# Interface mutations in a nanobody against a DUF4325 domain-containing protein

The binder covers a mostly helical surface of its target, a DUF4325 domain-containing protein, along with part of an adjoining loop. It is a 121-residue nanobody that approaches with all three complementarity-determining regions (CDRs) and part of its framework. All structures and binding effects described here are computed rather than measured.

Target sequence: MVTLTIKELIKNFSNDNEAGEILFEQLRHHFNTNTVVTISFKGISEVSSSFVNSAFINLLSYYNFDFIKNQLKIINSTKQINDLIKQRFSFEVSKQATT

Starting nanobody: EVQLVESGGGLVQPGGSLTLSCAASGFTSSNSFSAWYRQAPGKKRELVAGITSRGQAFYMDSVKGRFTISRDNAKNSVYLQMNSLRAEDTAVYYCARRRSSSSGQDDKYHWGQGTLVTVSS

Numbering is sequential along each chain. Each step mutates the reference, meaning the best nanobody so far, and is compared with it.

## Step 1: D106L

The D106L variant is predicted to bind far more tightly than the starting design. In CDR3, aspartate hydrogen-bonds to target N58, whereas leucine rests against target E21, F24 and N58. Replacing an acid with a hydrophobic group plausibly suits this neighbourhood of glutamate and phenylalanine. New hydrogen bonds also form elsewhere, to target N17 and E18. This variant becomes the reference.

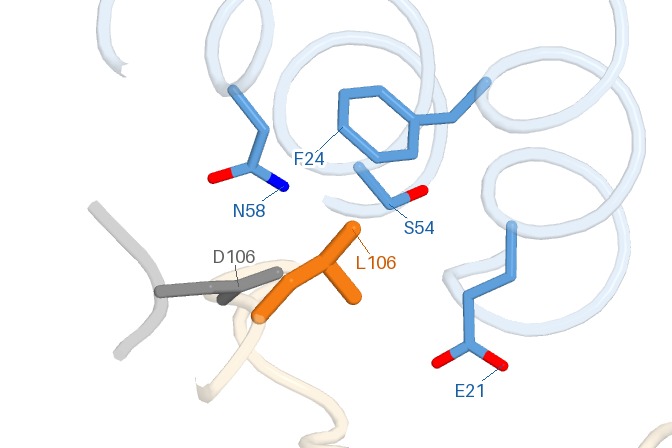
D106L, with the old side chain gray, the new one orange, and target E21, F24, S54 and N58 blue. Throughout, dashed lines are the polar contacts of just the one model drawn; the discussion ignores those that don't recur across predictions.

## Step 2: G104H/L106M

There is reason to expect that G104H/L106M weakens binding. In CDR3, the glycine backbone hydrogen-bonds to target S54 and N58, while histidine only grazes the surface. Methionine keeps leucine's contacts with target F24 and N58 but loses E21. Neighbouring backbone bonds also disappear, suggesting a disturbed loop, although neither mutation can be blamed alone.

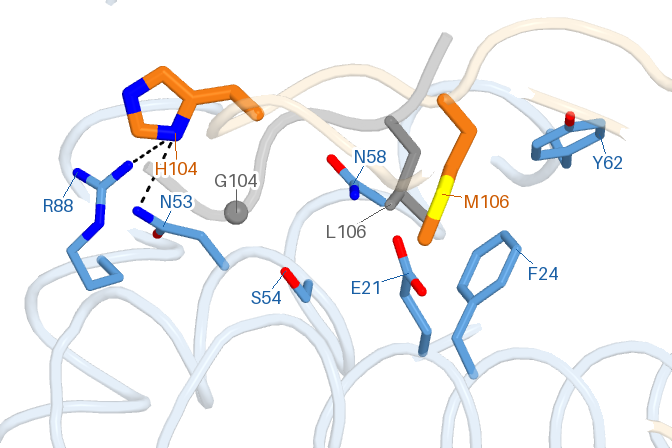
G104H/L106M with target E21, F24, N53, S54, N58, Y62 and R88.

## Step 3: F33D

With F33D, the nanobody is expected to bind less avidly. The CDR1 phenylalanine lies against target E21 and E25. Aspartate gives up that packing and brings a negative charge near target E18 and E21, which probably repel it.

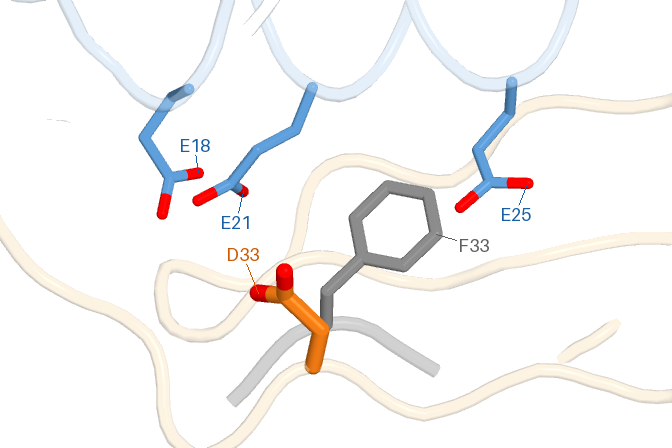
F33D with target E18, E21 and E25.

## Step 4: S100T/L106P

The S100T/L106P variant shows reduced predicted binding. CDR3 position 100 trades a hydrogen bond to target E21 for packing. Proline loses leucine's contacts with target E21 and F24, keeping N58 and adding Y62. Backbone bonds to target S50 and N53 vanish, perhaps because proline constrains the loop, but its effect is not isolated.

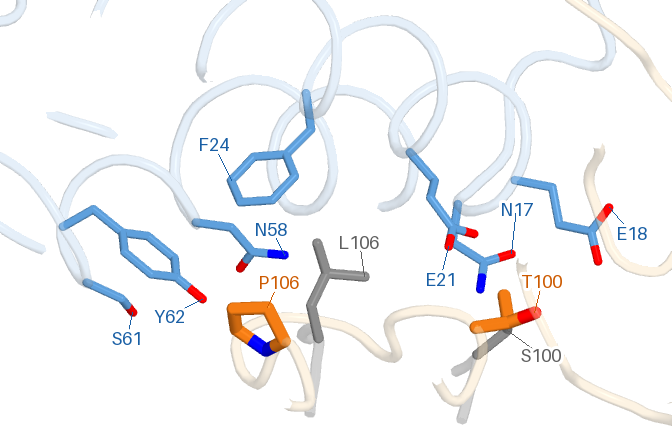
S100T/L106P with target N17, E18, E21, F24, N58, S61 and Y62.

## Step 5: Q56N

As modelled, the Q56N variant should bind about as well as the reference. The CDR2 glutamine hydrogen-bonds to the backbone of target K11 and touches target I22. The shorter asparagine merely brushes target E18, so those contacts appear dispensable here. The reference keeps Q56.

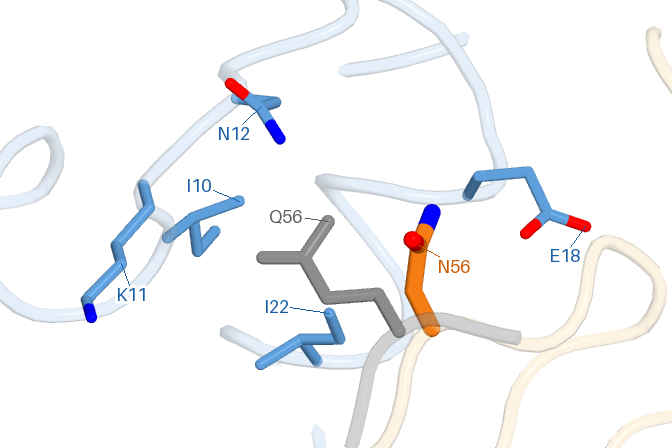
Q56N with target I10, K11, N12, E18 and I22.

## Step 6: Y59N

Y59N is expected to make binding neither stronger nor weaker. Both residues at this CDR2 position scarcely reach target Q26, leaving little interaction to gain or lose.

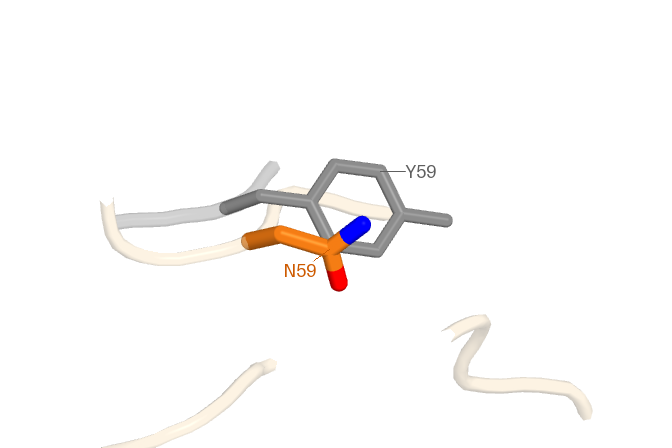
Y59N, with no target residue near enough to be drawn.

## Step 7: R54Q

With R54Q, the modelled nanobody may well bind much as before. Glutamine loses the CDR2 arginine's salt bridge to target D16 but preserves its packing and backbone hydrogen bond with target E18. The bridge seems to contribute little.

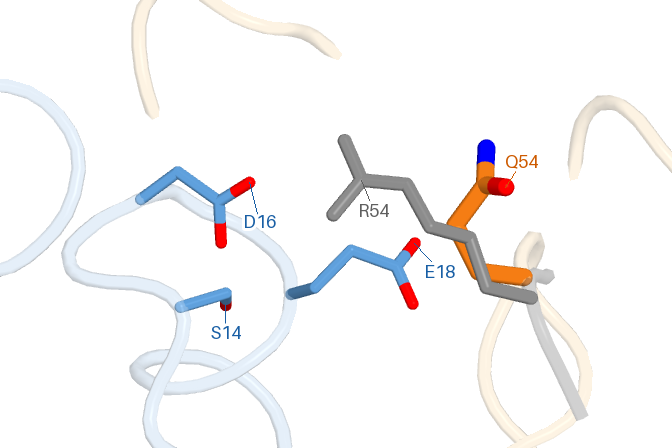
R54Q with target S14, D16 and E18.

## Step 8: T52M/S100R

The T52M/S100R variant shows weaker computed binding. In CDR2, methionine loses threonine's hydrogen bond to target E18 and reaches target I10. In CDR3, arginine replaces serine's bond to target E21 with salt bridges to target D16 and E18. The nanobody shifts, and its F33 leaves target E21 and E25. One or both larger side chains may be displacing it, at a cost the new bridges do not repay.

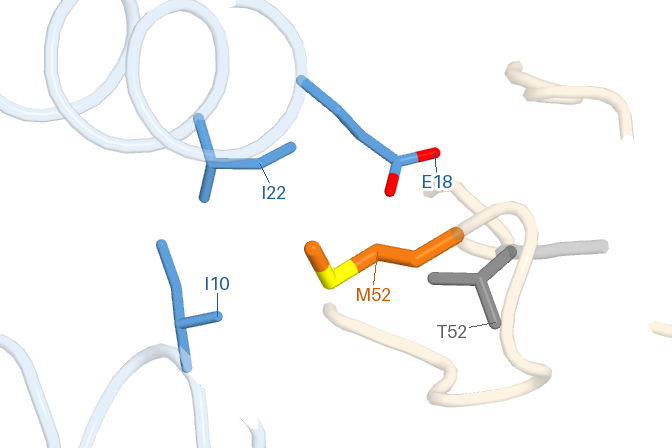
T52M with target I10, E18 and I22, the old binder superimposed on the new pose.

## Step 9: Y109E

The Y109E variant is predicted to bind more tightly than the reference. The CDR3 tyrosine packs against and hydrogen-bonds to target E25. Glutamate instead forms a salt bridge with target R28, which also gains a hydrogen bond from binder Y37. These gains apparently outweigh having binder E109 near target E25 and binder R98 near target R28. The reference now carries D106L/Y109E.

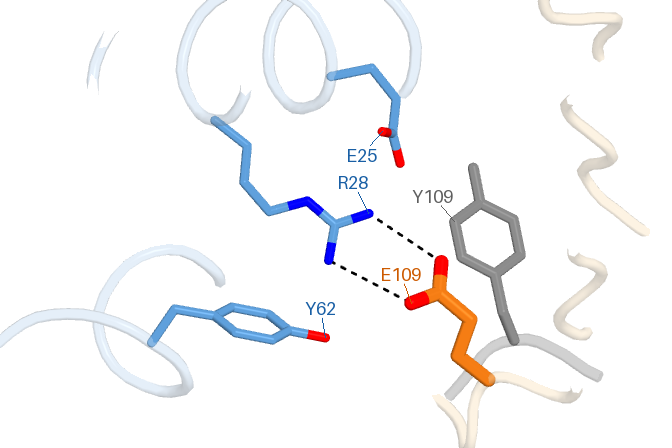
Y109E with target E25, R28 and Y62.

## Step 10: S53A/S100T

There is reason to expect weaker binding from S53A/S100T. Alanine removes a CDR2 hydrogen bond to target E18, while threonine adds bonds to target N17 and E21. The contacts do not readily explain the decline. S100T also occurs in the unfavourable pair of step 4, but neither step isolates it.

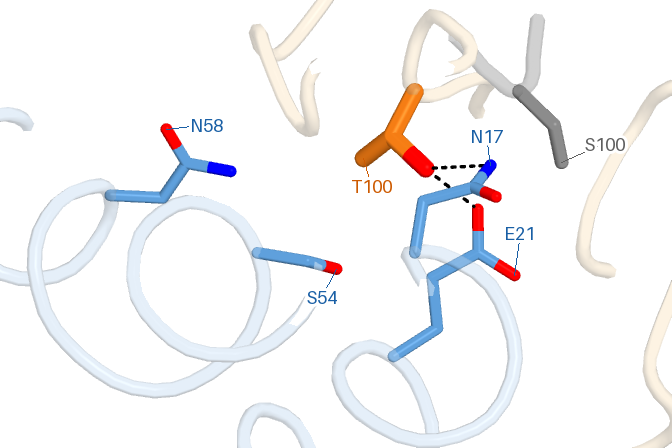
S100T with target N17, E21, S54 and N58.

## Step 11: Q56I

With Q56I, the nanobody is expected to bind about as before. Isoleucine retains the contact with target I22, but its side chain cannot hydrogen-bond to the backbone of target K11. As in step 5, that bond seems unimportant.

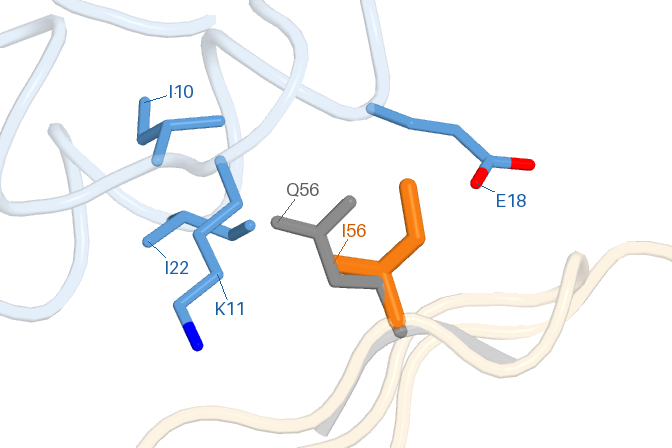
Q56I with target I10, K11, E18 and I22.

## Step 12: S53G/S100Q

The S53G/S100Q variant shows essentially unchanged predicted binding. Glycine maintains a hydrogen bond to target E18 through its backbone. Glutamine exchanges serine's bond to target E21 for one to E18, while packing against E21. Binder R98 gains a salt bridge and binder R54 loses one, so the changes may balance.

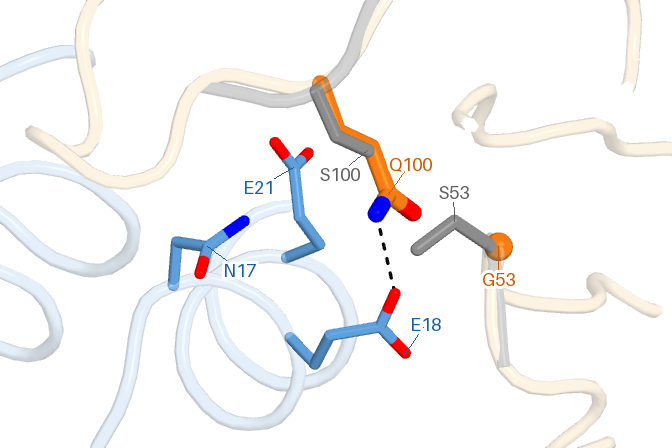
S53G/S100Q with target N17, E18 and E21.

## Step 13: S103R

As modelled, the S103R variant should bind about as well as the reference. Serine and arginine both hydrogen-bond to target N53 through the CDR3 backbone, which probably explains why the side chain makes little difference.

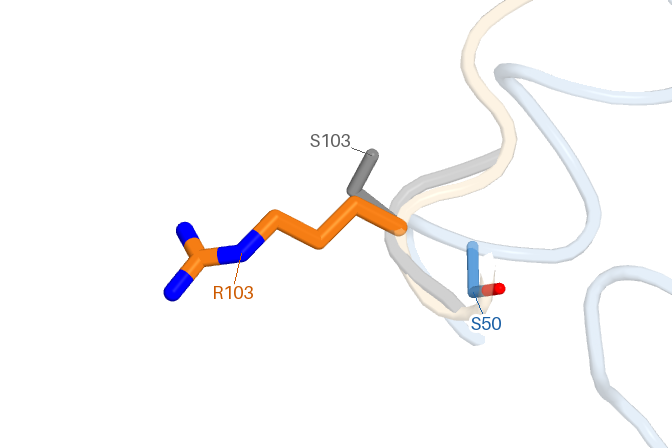
S103R with target S50.

## Step 14: S53R/Q56E

There is reason to expect that S53R/Q56E strengthens binding. Arginine replaces serine's hydrogen bond to target E18 with a salt bridge and packing. Glutamate stays against target I22 but lacks glutamine's bond to target K11. The salt bridge is a tempting explanation, though this step cannot separate the two mutations. Both enter the reference.

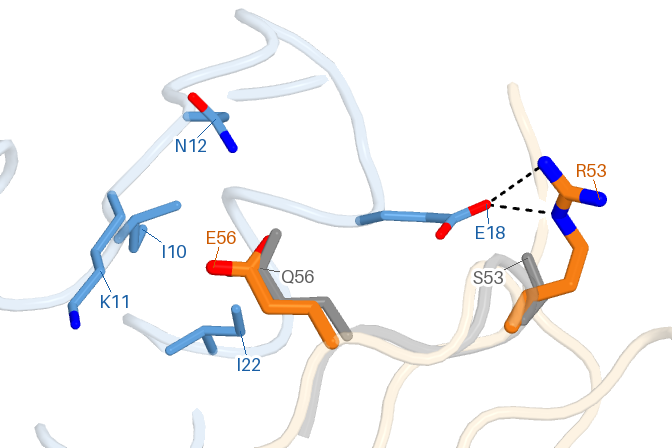
S53R/Q56E with target I10, K11, N12, E18 and I22.

## Step 15: E56Q

With E56Q, the nanobody is predicted to bind less avidly. This reversal leaves binder R53 in place, indicating that glutamate contributes to the preceding gain. Both side chains rest against target I22, so the contacts do not reveal why. The reference keeps E56.

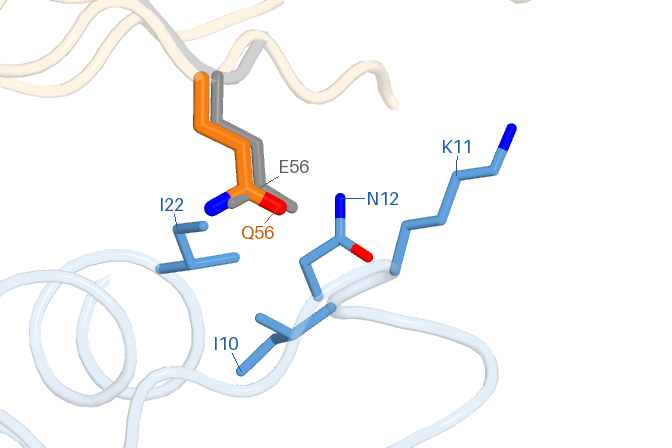
E56Q with target I10, K11, N12 and I22.

## Step 16: F58L

The F58L variant shows reduced computed binding. Leucine retains the CDR2 phenylalanine's contacts with target I22 and E25 and adds Q26. However, binder K44, L47 and E56 lose contacts with target N32, H29 and I22, respectively. The aromatic ring may help seat this face of the nanobody against the helix.

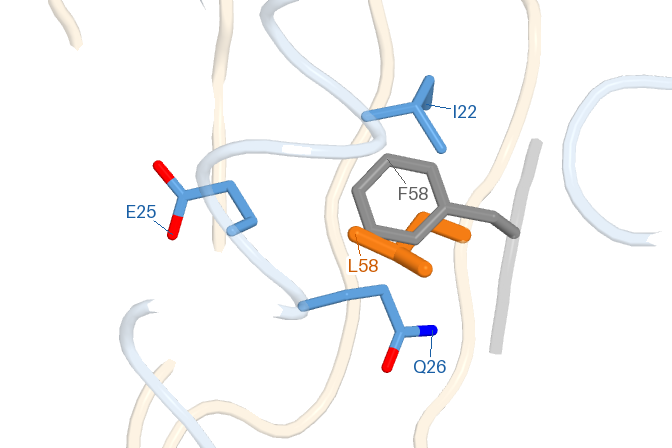
F58L with target I22, E25 and Q26.

## Step 17: R53G

The R53G variant is expected to bind about as well as the reference. Glycine gives up the salt bridge and packing with target E18, while binder T52 regains packing there. Together with step 15, this suggests that binder E56 matters more than R53. The reference is unchanged.

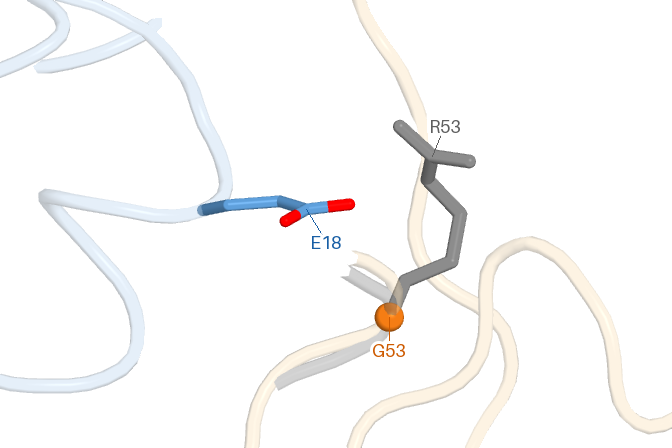
R53G with target E18.

## S53R/Q56E/D106L/Y109E and the target's preferences

The best design in the series is the reference from step 14, carrying S53R/Q56E/D106L/Y109E. It is predicted to bind far better than the start, and its interface is modelled with confidence.

Final nanobody: EVQLVESGGGLVQPGGSLTLSCAASGFTSSNSFSAWYRQAPGKKRELVAGITRRGEAFYMDSVKGRFTISRDNAKNSVYLQMNSLRAEDTAVYYCARRRSSSSGQLDKEHWGQGTLVTVSS

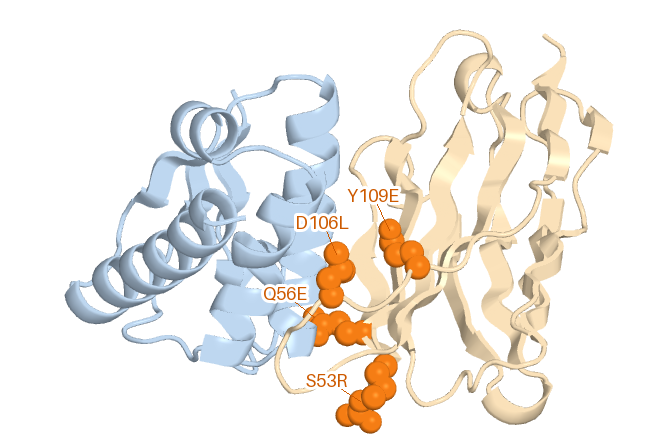
The final complex, with the target pale blue, the binder pale orange and the side chains that differ from the start as orange spheres.

The predictions favour leucine over aspartate at binder position 106, the one large gain in the series. In the final complex it lies against target N58 and Y62. They also favour glutamate at binder position 109, paired with target R28, and at position 56, for reasons the contacts leave unclear. Phenylalanines are preferred at binder positions 33 and 58, covering the target helix that bears E21, I22 and E25. Around these, binder Y37, L47, M60 and R98 contact the same helix, though their roles are untested by mutation.

In CDR3, the predictions favour preserving the backbone hydrogen bonds of binder residues 101 to 104. G104H/L106M and S100T/L106P disrupt some of these and are best avoided, as are T52M/S100R and S53A/S100T, though the evidence concerns only the pairs. Binder positions 53, 54, 59 and 103 tolerate the single mutations tried.

Charge appears to need careful placement. Aspartate is disfavoured at binder positions 33 and 106, near target E21, yet salt bridges to target D16 and E18 bring no clear predicted benefit. The predictions instead favour nonpolar packing around target E21 and an acidic partner for target R28.